Q: The target is the delta subunit of a methyl-viologen-reducing hydrogenase from Bacillota.

Target sequence: MNNQNSFEPKLVVFCCENSGLLAAEQAGKMQLCYPDRVDLIKLPCAGKIDVIYFLKALEKGADGAILLACHQENCRFLKGNSRAGQRVVQVKKMLKEIGIEEERVGIYYIAGNMGHEFVEIVRGMYDKLREMGPNPGKVIK

Starting nanobody, numbered sequentially like the target: QVQLVESGGGLVQPGRSLRLSCAASGYTLYNFYMAWYRQAPGKQRELVASIGPFDRTYYADSVKGRFTISRDNGKNTVYLQMNSLKPEDTAVYYCNVNGDEYWGQGTQVTVSS

In silico complex, binder last:
């Protein structure tokens, strides 16, 4: 039996209330489909993300975790130096140090009216995780 | 503030090609949806093409098969290759990030016999 052919990843998506979550709601209204093993977690804003949120998601069995945030007019000039972007970079560095693929976490910028784009990001990340295979951190208990 | 600069427009005959460029400064484009829009005189701005973080592309029906959107992350630039140009493609072309309300001056494309 080939476990690679049966692997379906678990993806956690942190959604900023005024962007990613609204886009997810729009996708639902449009009856757009994405994989069942995607958990949406609401945040009041992207600035409330913490490194520990990503780490706990992976520890509890997620194969990947991403943040869908709005871009702020001034934040996109900071070359990903926004608070949320910096936290994702920090998580990637920590994952690399312990032998977990840094690509299992990410941040993507989306507006609340972008329902199709929400689905494309979620599907794209899901497919990427399927190719990477199970999160090796699940065995670190 | 994000600076997006469109270039590459011009006056061309039907059937010819142009390549538009959208260069960004101040941030990387990889994590964003980028789009080209166009606006002809007296008409509303319309989406022409878009490219997302996982390189998924979308095209308006009127340009499918003729236009190609792409990006070069090393140059932090998004391109619109426009082949087989028609008079109805005449417009000011704009690039935009995630449907942002901020719009530059754009680049004029005129297709005329």
């Amino acid at each position: 039996m080939n476990n690679q052919n049966s692997f379906e990843p678990k993806l956690v998506v942190f959604c900023c209330e005024n962007s990613g979550l609204l886009a997810a709601e729009q996708a639902g209204k449009m009856q757009l489909c994405y994989p069942d093993r995607v958990d949406l977690i609401k945040l009041p804003c992207a600035g409330k993300i913490d490194v520990i949120y990503f780490l706990k998601a992976l520890e509890k069995g997620a194969d990947g975790a991403i943040l869908l945030a709005c871009h702020q007019e001034n934040c996109r000039f900071l070359k990903g130096n926004s608070r949320a972007g910096q936290r994702v970079v920090q998580v990637k560095k920590m994952l690399k140090e312990i032998g977990i693929e840094e690509e299992r976490v990410g941040i993507y910028y989306i507006a609340g009216n972008m329902g199709h784009e929400f689905v494309e990001i979620v599907r794209g990340m899901y497919d990427k995780l399927r190719e990477m295979g199970p999160n090796p951190g699940k065995v670190i208990k | 503030q994000v600076q997006l600069v469109e270039s590459g427009g011009g006056l061309v005959q039907p059937g010819r090609s142009l390549r538009l460029s959208c260069a960004a400064s101040g941030y990387t484009l990889y994590n964003f949806y980028m789009a080209w829009y166009r606006q002809a005189p007296g008409k509303q701005r319309e989406l022409v093409a878009s490219i997302g973080p996982f390189d998924r592309t979308y095209y308006a029906d009127s340009v499918k098969g003729r236009f190609t959107i792409s990006r070069d992350n090393g140059k932090n630039t998004v391109y619109l290759q426009m082949n087989s140009l028609k008079p109805e493609d005449t417009a000011v072309y704009y690039c935009n990030v995630n449907g942002d309300e901020y719009w530059g001056q754009g680049t004029q494309v005129t297709v005329s016999s």

A: Every structure and every change in binding described here is computed, not measured.

Q: What does P53T, in the nanobody's CDR2, do?

A: It is predicted to impair binding severely. Pro53 rests against the target's Tyr108, whereas the threonine mutant has no reliably placed complex. Proline's ring may both supply a nonpolar surface and hold the loop in shape.

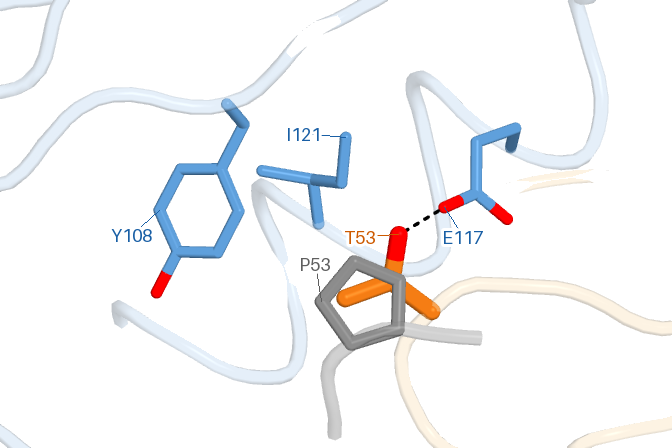
P53T beside the target's Tyr108, Glu117 and Ile121, with the old side chain gray, the new one orange and target residues blue. Throughout, dashed lines are the polar contacts of just the one model drawn; the discussion ignores those that don't recur across predictions.

Q: What about F32N in CDR1 together with F54W in CDR2?

A: This mutant is predicted to bind far more weakly. Phe32 lies against the target's His71 and Tyr109, and Phe54 against its Tyr108, Ile121, Gly124 and Met125. With one ring removed and the other enlarged, no dependable binding arrangement emerges. Either edit could be responsible.

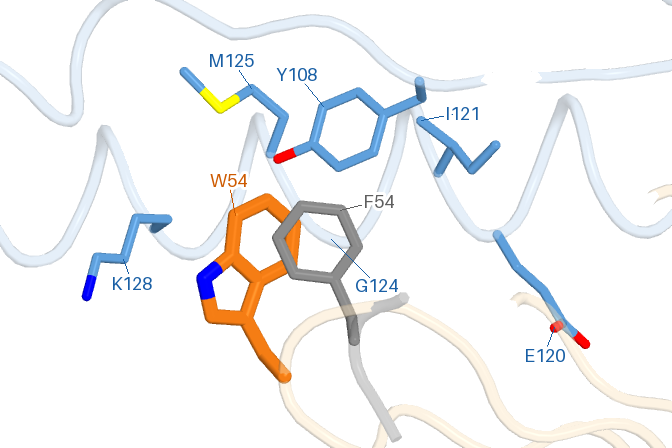
F54W among the target's Tyr108, Glu120, Ile121, Gly124, Met125 and Lys128.

Q: How does Y27D in CDR1 fare with V97Y in CDR3?

A: The pair comes out far behind in the prediction. Tyr27 has no consistent target contact and Val97 only grazes the target's His71, so contacts do little to explain why the mutant's placement becomes uncertain. The edits may disturb the nanobody's own loops.

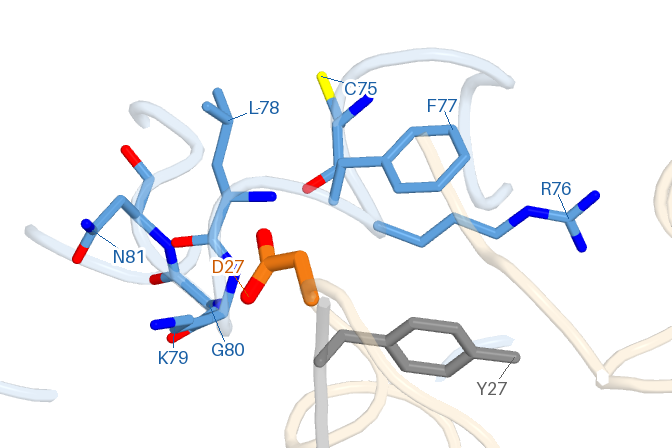
Y27D, overlaid on the earlier design's pose, near the target's Cys75 through Asn81.

Q: And P53E, in CDR2?

A: Binding is predicted to be much weaker. Proline's contact with the target's Tyr108 gives way to a complex that cannot be modelled with confidence. Glutamate, like threonine, is more polar and less rigid, which suggests that proline's shape or nonpolar character matters.

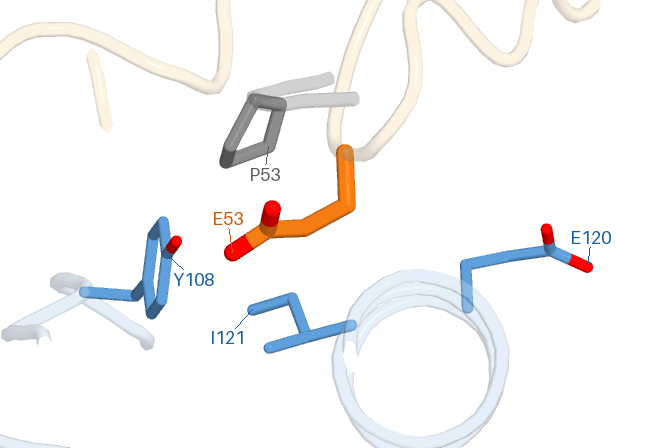
P53E, overlaid on the earlier design's pose, with the target's Tyr108, Glu120 and Ile121.

Q: What happens with Y33D in CDR1?

A: It is predicted to impair binding greatly. Tyr33 sits against the target's Met114, Glu117 and Ile121 and hydrogen-bonds to the Glu117 backbone. The aspartate mutant finds no convincing position, plausibly because it loses the ring and brings negative charge near the target's Glu117 and Glu120.

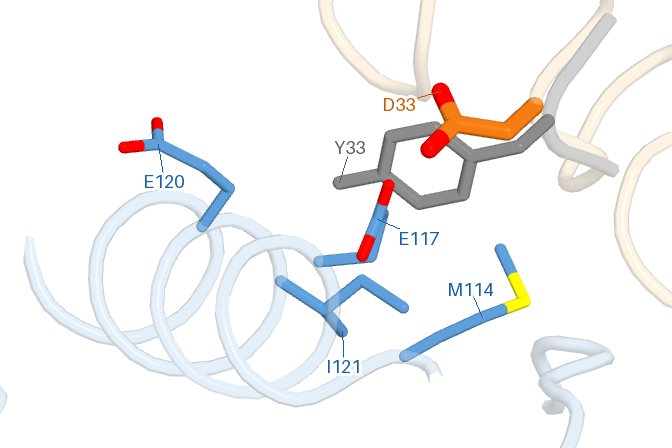
Y33D, overlaid on the earlier design's pose, with the target's Met114, Glu117, Glu120 and Ile121.

Q: And Y33F at the same position?

A: This mutant is predicted to bind more tightly and becomes the working design. Phe33 gives up the hydrogen bond but still meets the target's Met114, Glu117 and Ile121, and adds Glu120. The ring seems to be what counts, and it may settle better without a hydroxyl to accommodate.

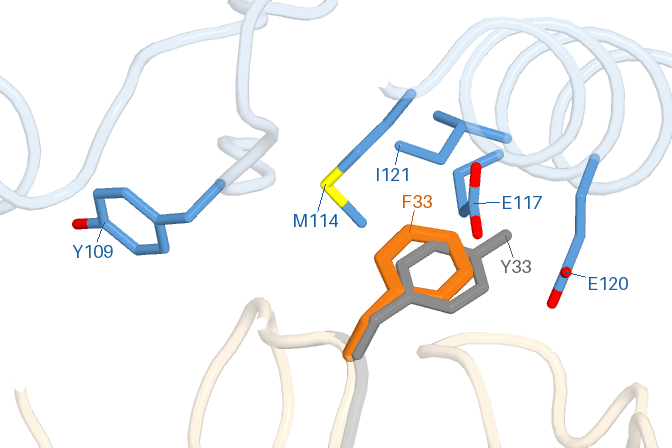
Y33F with the target's Tyr109, Met114, Glu117, Glu120 and Ile121.

Q: What does G52S do in CDR2?

A: It comes out behind in the prediction. Gly52 brushes the target's Glu120, while serine makes no lasting contact. So small a difference explains little, though the loop may need glycine's compactness or backbone freedom.

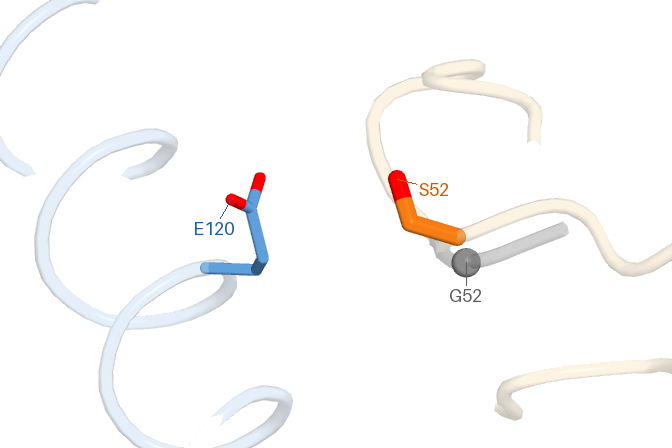
G52S near the target's Glu120.

Q: How about F32Y in CDR1 with Y58R in CDR2?

A: Together they are predicted to improve binding, and both join the working design. Tyr32 keeps phenylalanine's contacts with the target's His71 and Tyr109. Tyr58, which initially hydrogen-bonded to the target's Glu120, has no stable contact by now, and Arg58 just reaches its His116. Positive charge may suit this acidic neighbourhood, but neither edit can be credited alone.

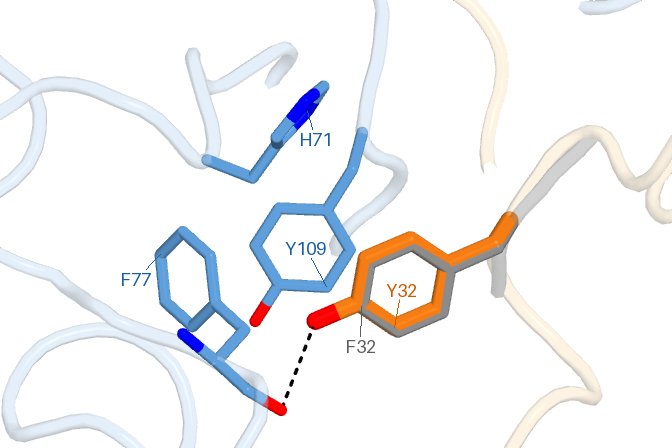
F32Y with the target's His71, Phe77 and Tyr109.

Q: What is the effect of N98K in CDR3?

A: The mutant comes out ahead in the prediction, so Lys98 is carried forward. Asn98 touches the target's Met114. Lysine keeps that contact, lies along the target's Glu117 and forms a salt bridge with it. Its length and positive charge probably account for the gain.

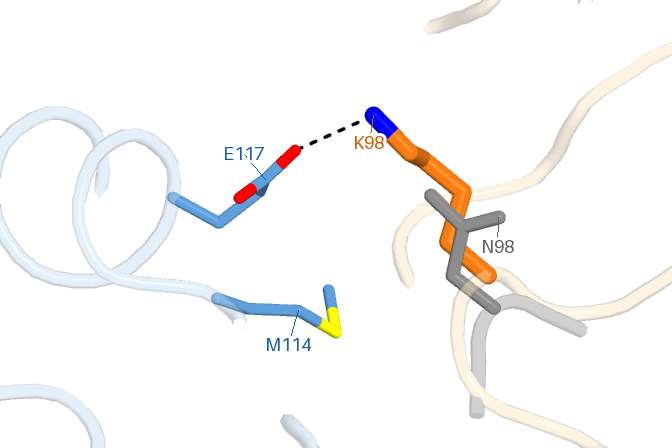
N98K with the target's Met114 and Glu117.

Q: What if F54W is combined with K98W?

A: The prediction is for much weaker binding. Compared with Phe54, Trp54 loses the target's Ile121 and picks up its Glu120. Trp98 still touches the target's Met114 and Glu117, but a hydrogen bond replaces the salt bridge, and the nanobody's Arg58 now pairs with Glu117. Poorer fit at 54, lost charge at 98, or both could be the cause.

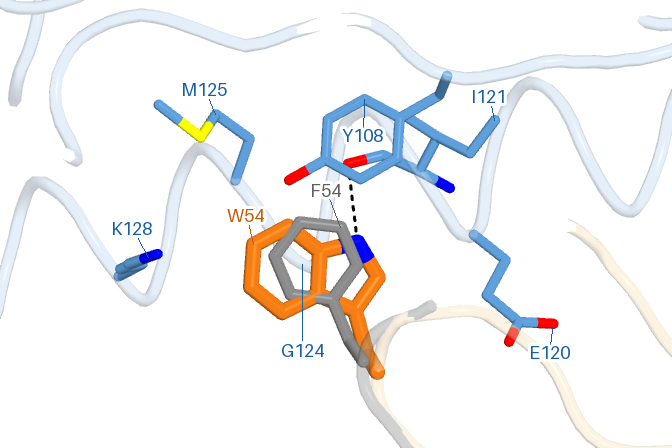
F54W beside the target's Tyr108, Glu120, Ile121, Gly124, Met125 and Lys128.

Q: And F54Y with R56L, both in CDR2?

A: They are predicted to impair binding. Tyr54 keeps most of phenylalanine's contacts and hydrogen-bonds to the target's Tyr108, but loses its Lys128. Leu56 touches the target's Glu120 as arginine does, without the complementary charge. The hydroxyl may be awkward in this largely nonpolar spot, or the charge may be missed.

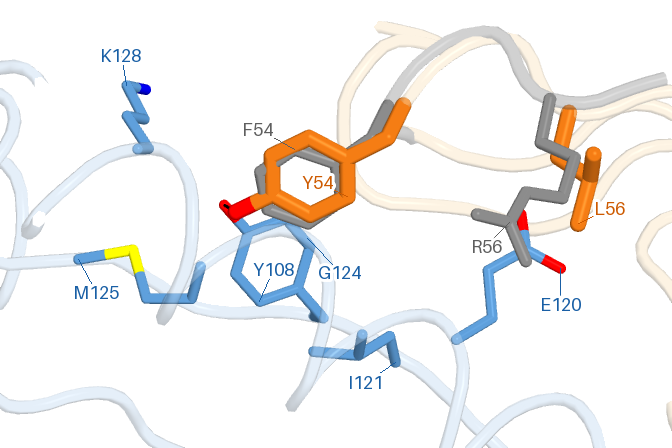
F54Y and R56L with the target's Tyr108, Glu120, Ile121, Gly124, Met125 and Lys128.

Q: How does G52N fare?

A: Weaker binding is predicted. Asn52 turns glycine's glancing contact with the target's Glu120 into a hydrogen bond, but the nanobody's Arg56 loses touch with that glutamate. Taken with the serine mutant, this suggests that a side chain here unsettles CDR2.

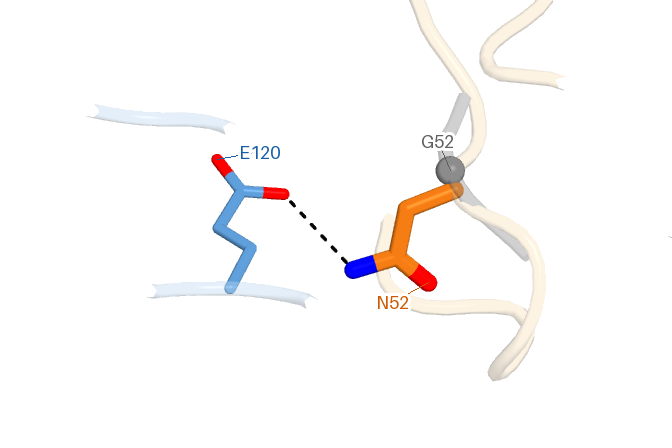
G52N next to the target's Glu120.

Q: What does G99P do in CDR3?

A: It falls behind the working design in the prediction. Gly99 only skims the target's Met114, whereas proline meets its Tyr109, Ile110 and Ala111. However, the nanobody's Val97 leaves the target's His71, and Arg58 trades a salt bridge it has by now with Glu120 for simple contact with His116 and Glu120. A stiffer loop may shift the whole nanobody.

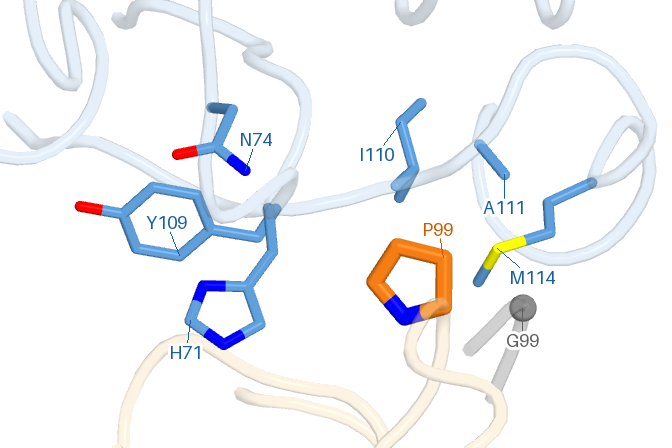
G99P with the target's His71, Asn74, Tyr109, Ile110, Ala111 and Met114.

Q: What about F33L with K98R?

A: This pair is predicted to bind far more weakly. Phe33 spans the target's Ile110, Met114, Glu117, Glu120 and Ile121, while leucine reaches only Ile110 and Glu117, and the nanobody's Pro53 gains contact with Ile121. Arg98 retains lysine's salt bridge to Glu117. The missing ring is therefore the likelier cause, although the edits are not separated.

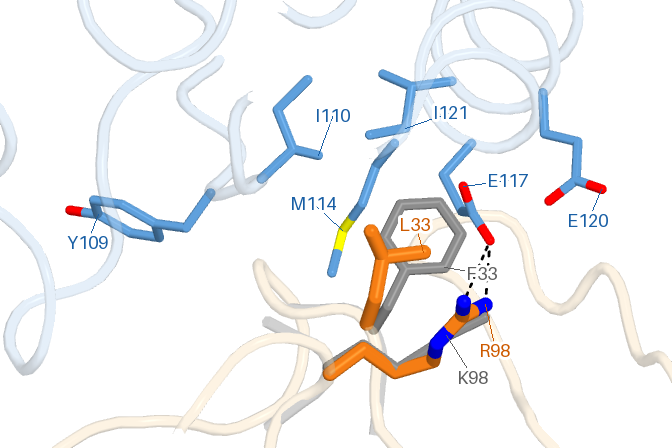
F33L and K98R with the target's Tyr109, Ile110, Met114, Glu117, Glu120 and Ile121.

Q: And R58K, in CDR2?

A: Predicted binding is about the same, and the working design keeps arginine. Arg58 forms a salt bridge with the target's Glu120, while lysine makes only light contact with its His116 and Glu120. That particular bridge seems dispensable, perhaps because nearby positive charge is enough.

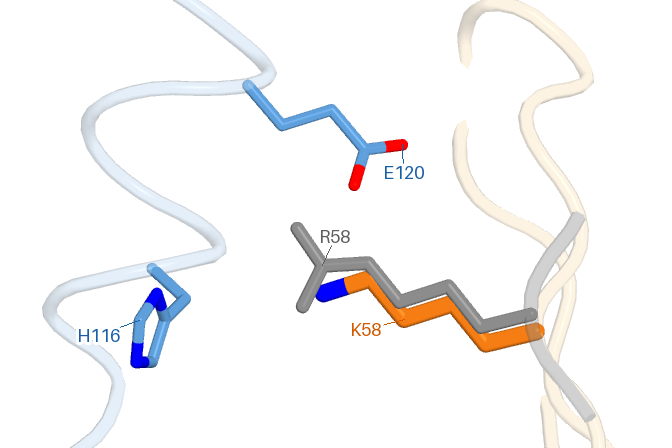
R58K near the target's His116 and Glu120.

Q: What happens with N31D in CDR1 and F54D in CDR2?

A: They are predicted to impair binding severely. Asn31 touches the target's Tyr108 and Tyr109 and hydrogen-bonds to the backbone at Ile107 and Tyr109. Phe54 covers the patch between the target's Tyr108 and its helix. With both aspartates, no trustworthy complex emerges. Putting charge on that largely nonpolar patch is a plausible cause, but N31D may contribute.

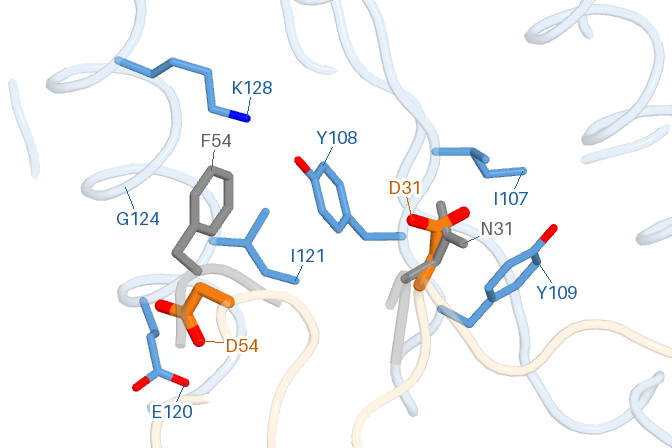
F54D and N31D with the target's Ile107, Tyr108, Tyr109, Glu120, Ile121, Gly124 and Lys128.

Q: How about N31E in CDR1 with Y102N in CDR3?

A: The mutant is predicted to bind more tightly, and both edits enter the working design. Glu31 keeps the backbone-to-backbone hydrogen bond with the target's Tyr109 and lies against Ile107 and Tyr109, giving up the Ile107 hydrogen bond and the Tyr108 contact. Tyr102 has no persistent contact, while Asn102 brushes the target's Glu73. The nanobody's Phe33 and Lys98 both lose the target's Met114. These changes do not clearly explain the gain or show which edit provides it.

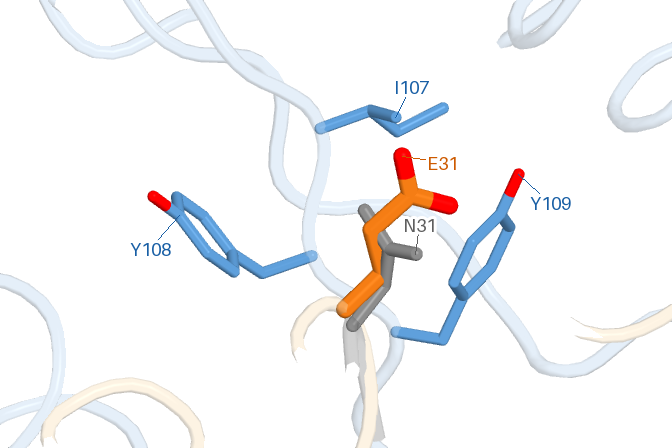
N31E with the target's Ile107, Tyr108 and Tyr109.

Q: Which design is best overall?

A: The one carrying N31E, F32Y, Y33F, Y58R, N98K and Y102N. It comes out far ahead of the starting nanobody in the prediction, with a confidently modelled interface.

Final sequence: QVQLVESGGGLVQPGRSLRLSCAASGYTLYEYFMAWYRQAPGKQRELVASIGPFDRTRYADSVKGRFTISRDNGKNTVYLQMNSLKPEDTAVYYCNVKGDENWGQGTQVTVSS

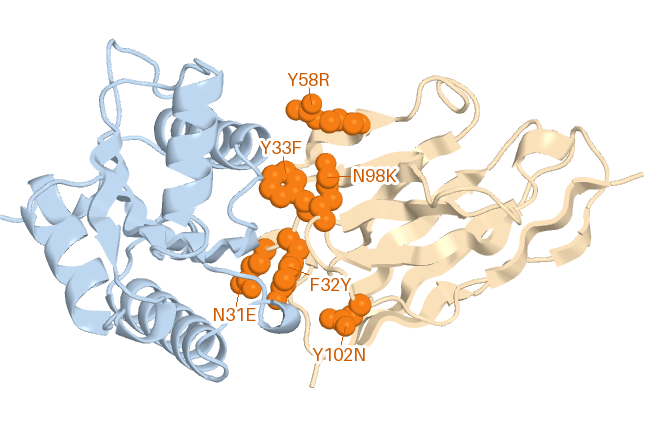
The whole final complex, with the target pale blue, the nanobody pale orange and side chains that differ from the start as orange spheres.

Q: What does this target want from a binder?

A: The predictions favor aromatic rings on the surface formed by the target's Ile107 to Ile110 strand and the neighbouring helix. The nanobody's Phe33 lies against Ile110 and Ile121, and its Phe54 against Tyr108, Ile121, Gly124, Met125 and Lys128, with Pro53 alongside. A ring at nanobody position 32 meets the target's His71 and Tyr109, while position 31 holds the strand through a backbone hydrogen bond.

They also favor positive charge facing the helix's glutamates. The clearest case is the nanobody's Lys98 with the target's Glu117. Near the target's Glu120, the nanobody keeps Arg56, and arginine or lysine serves at 58. In CDR3, Val97, Gly99 and Asp100 reach the target's His71, Glu73 and Asn74.

The predictions argue against aspartate at nanobody position 33, polar replacements for Pro53, side chains at Gly52 and proline at 99. Every mutant replacing Phe54 also falls behind, though each carries a second edit. An added hydrogen bond or contact is not enough for a predicted gain, especially when it displaces interactions already in place.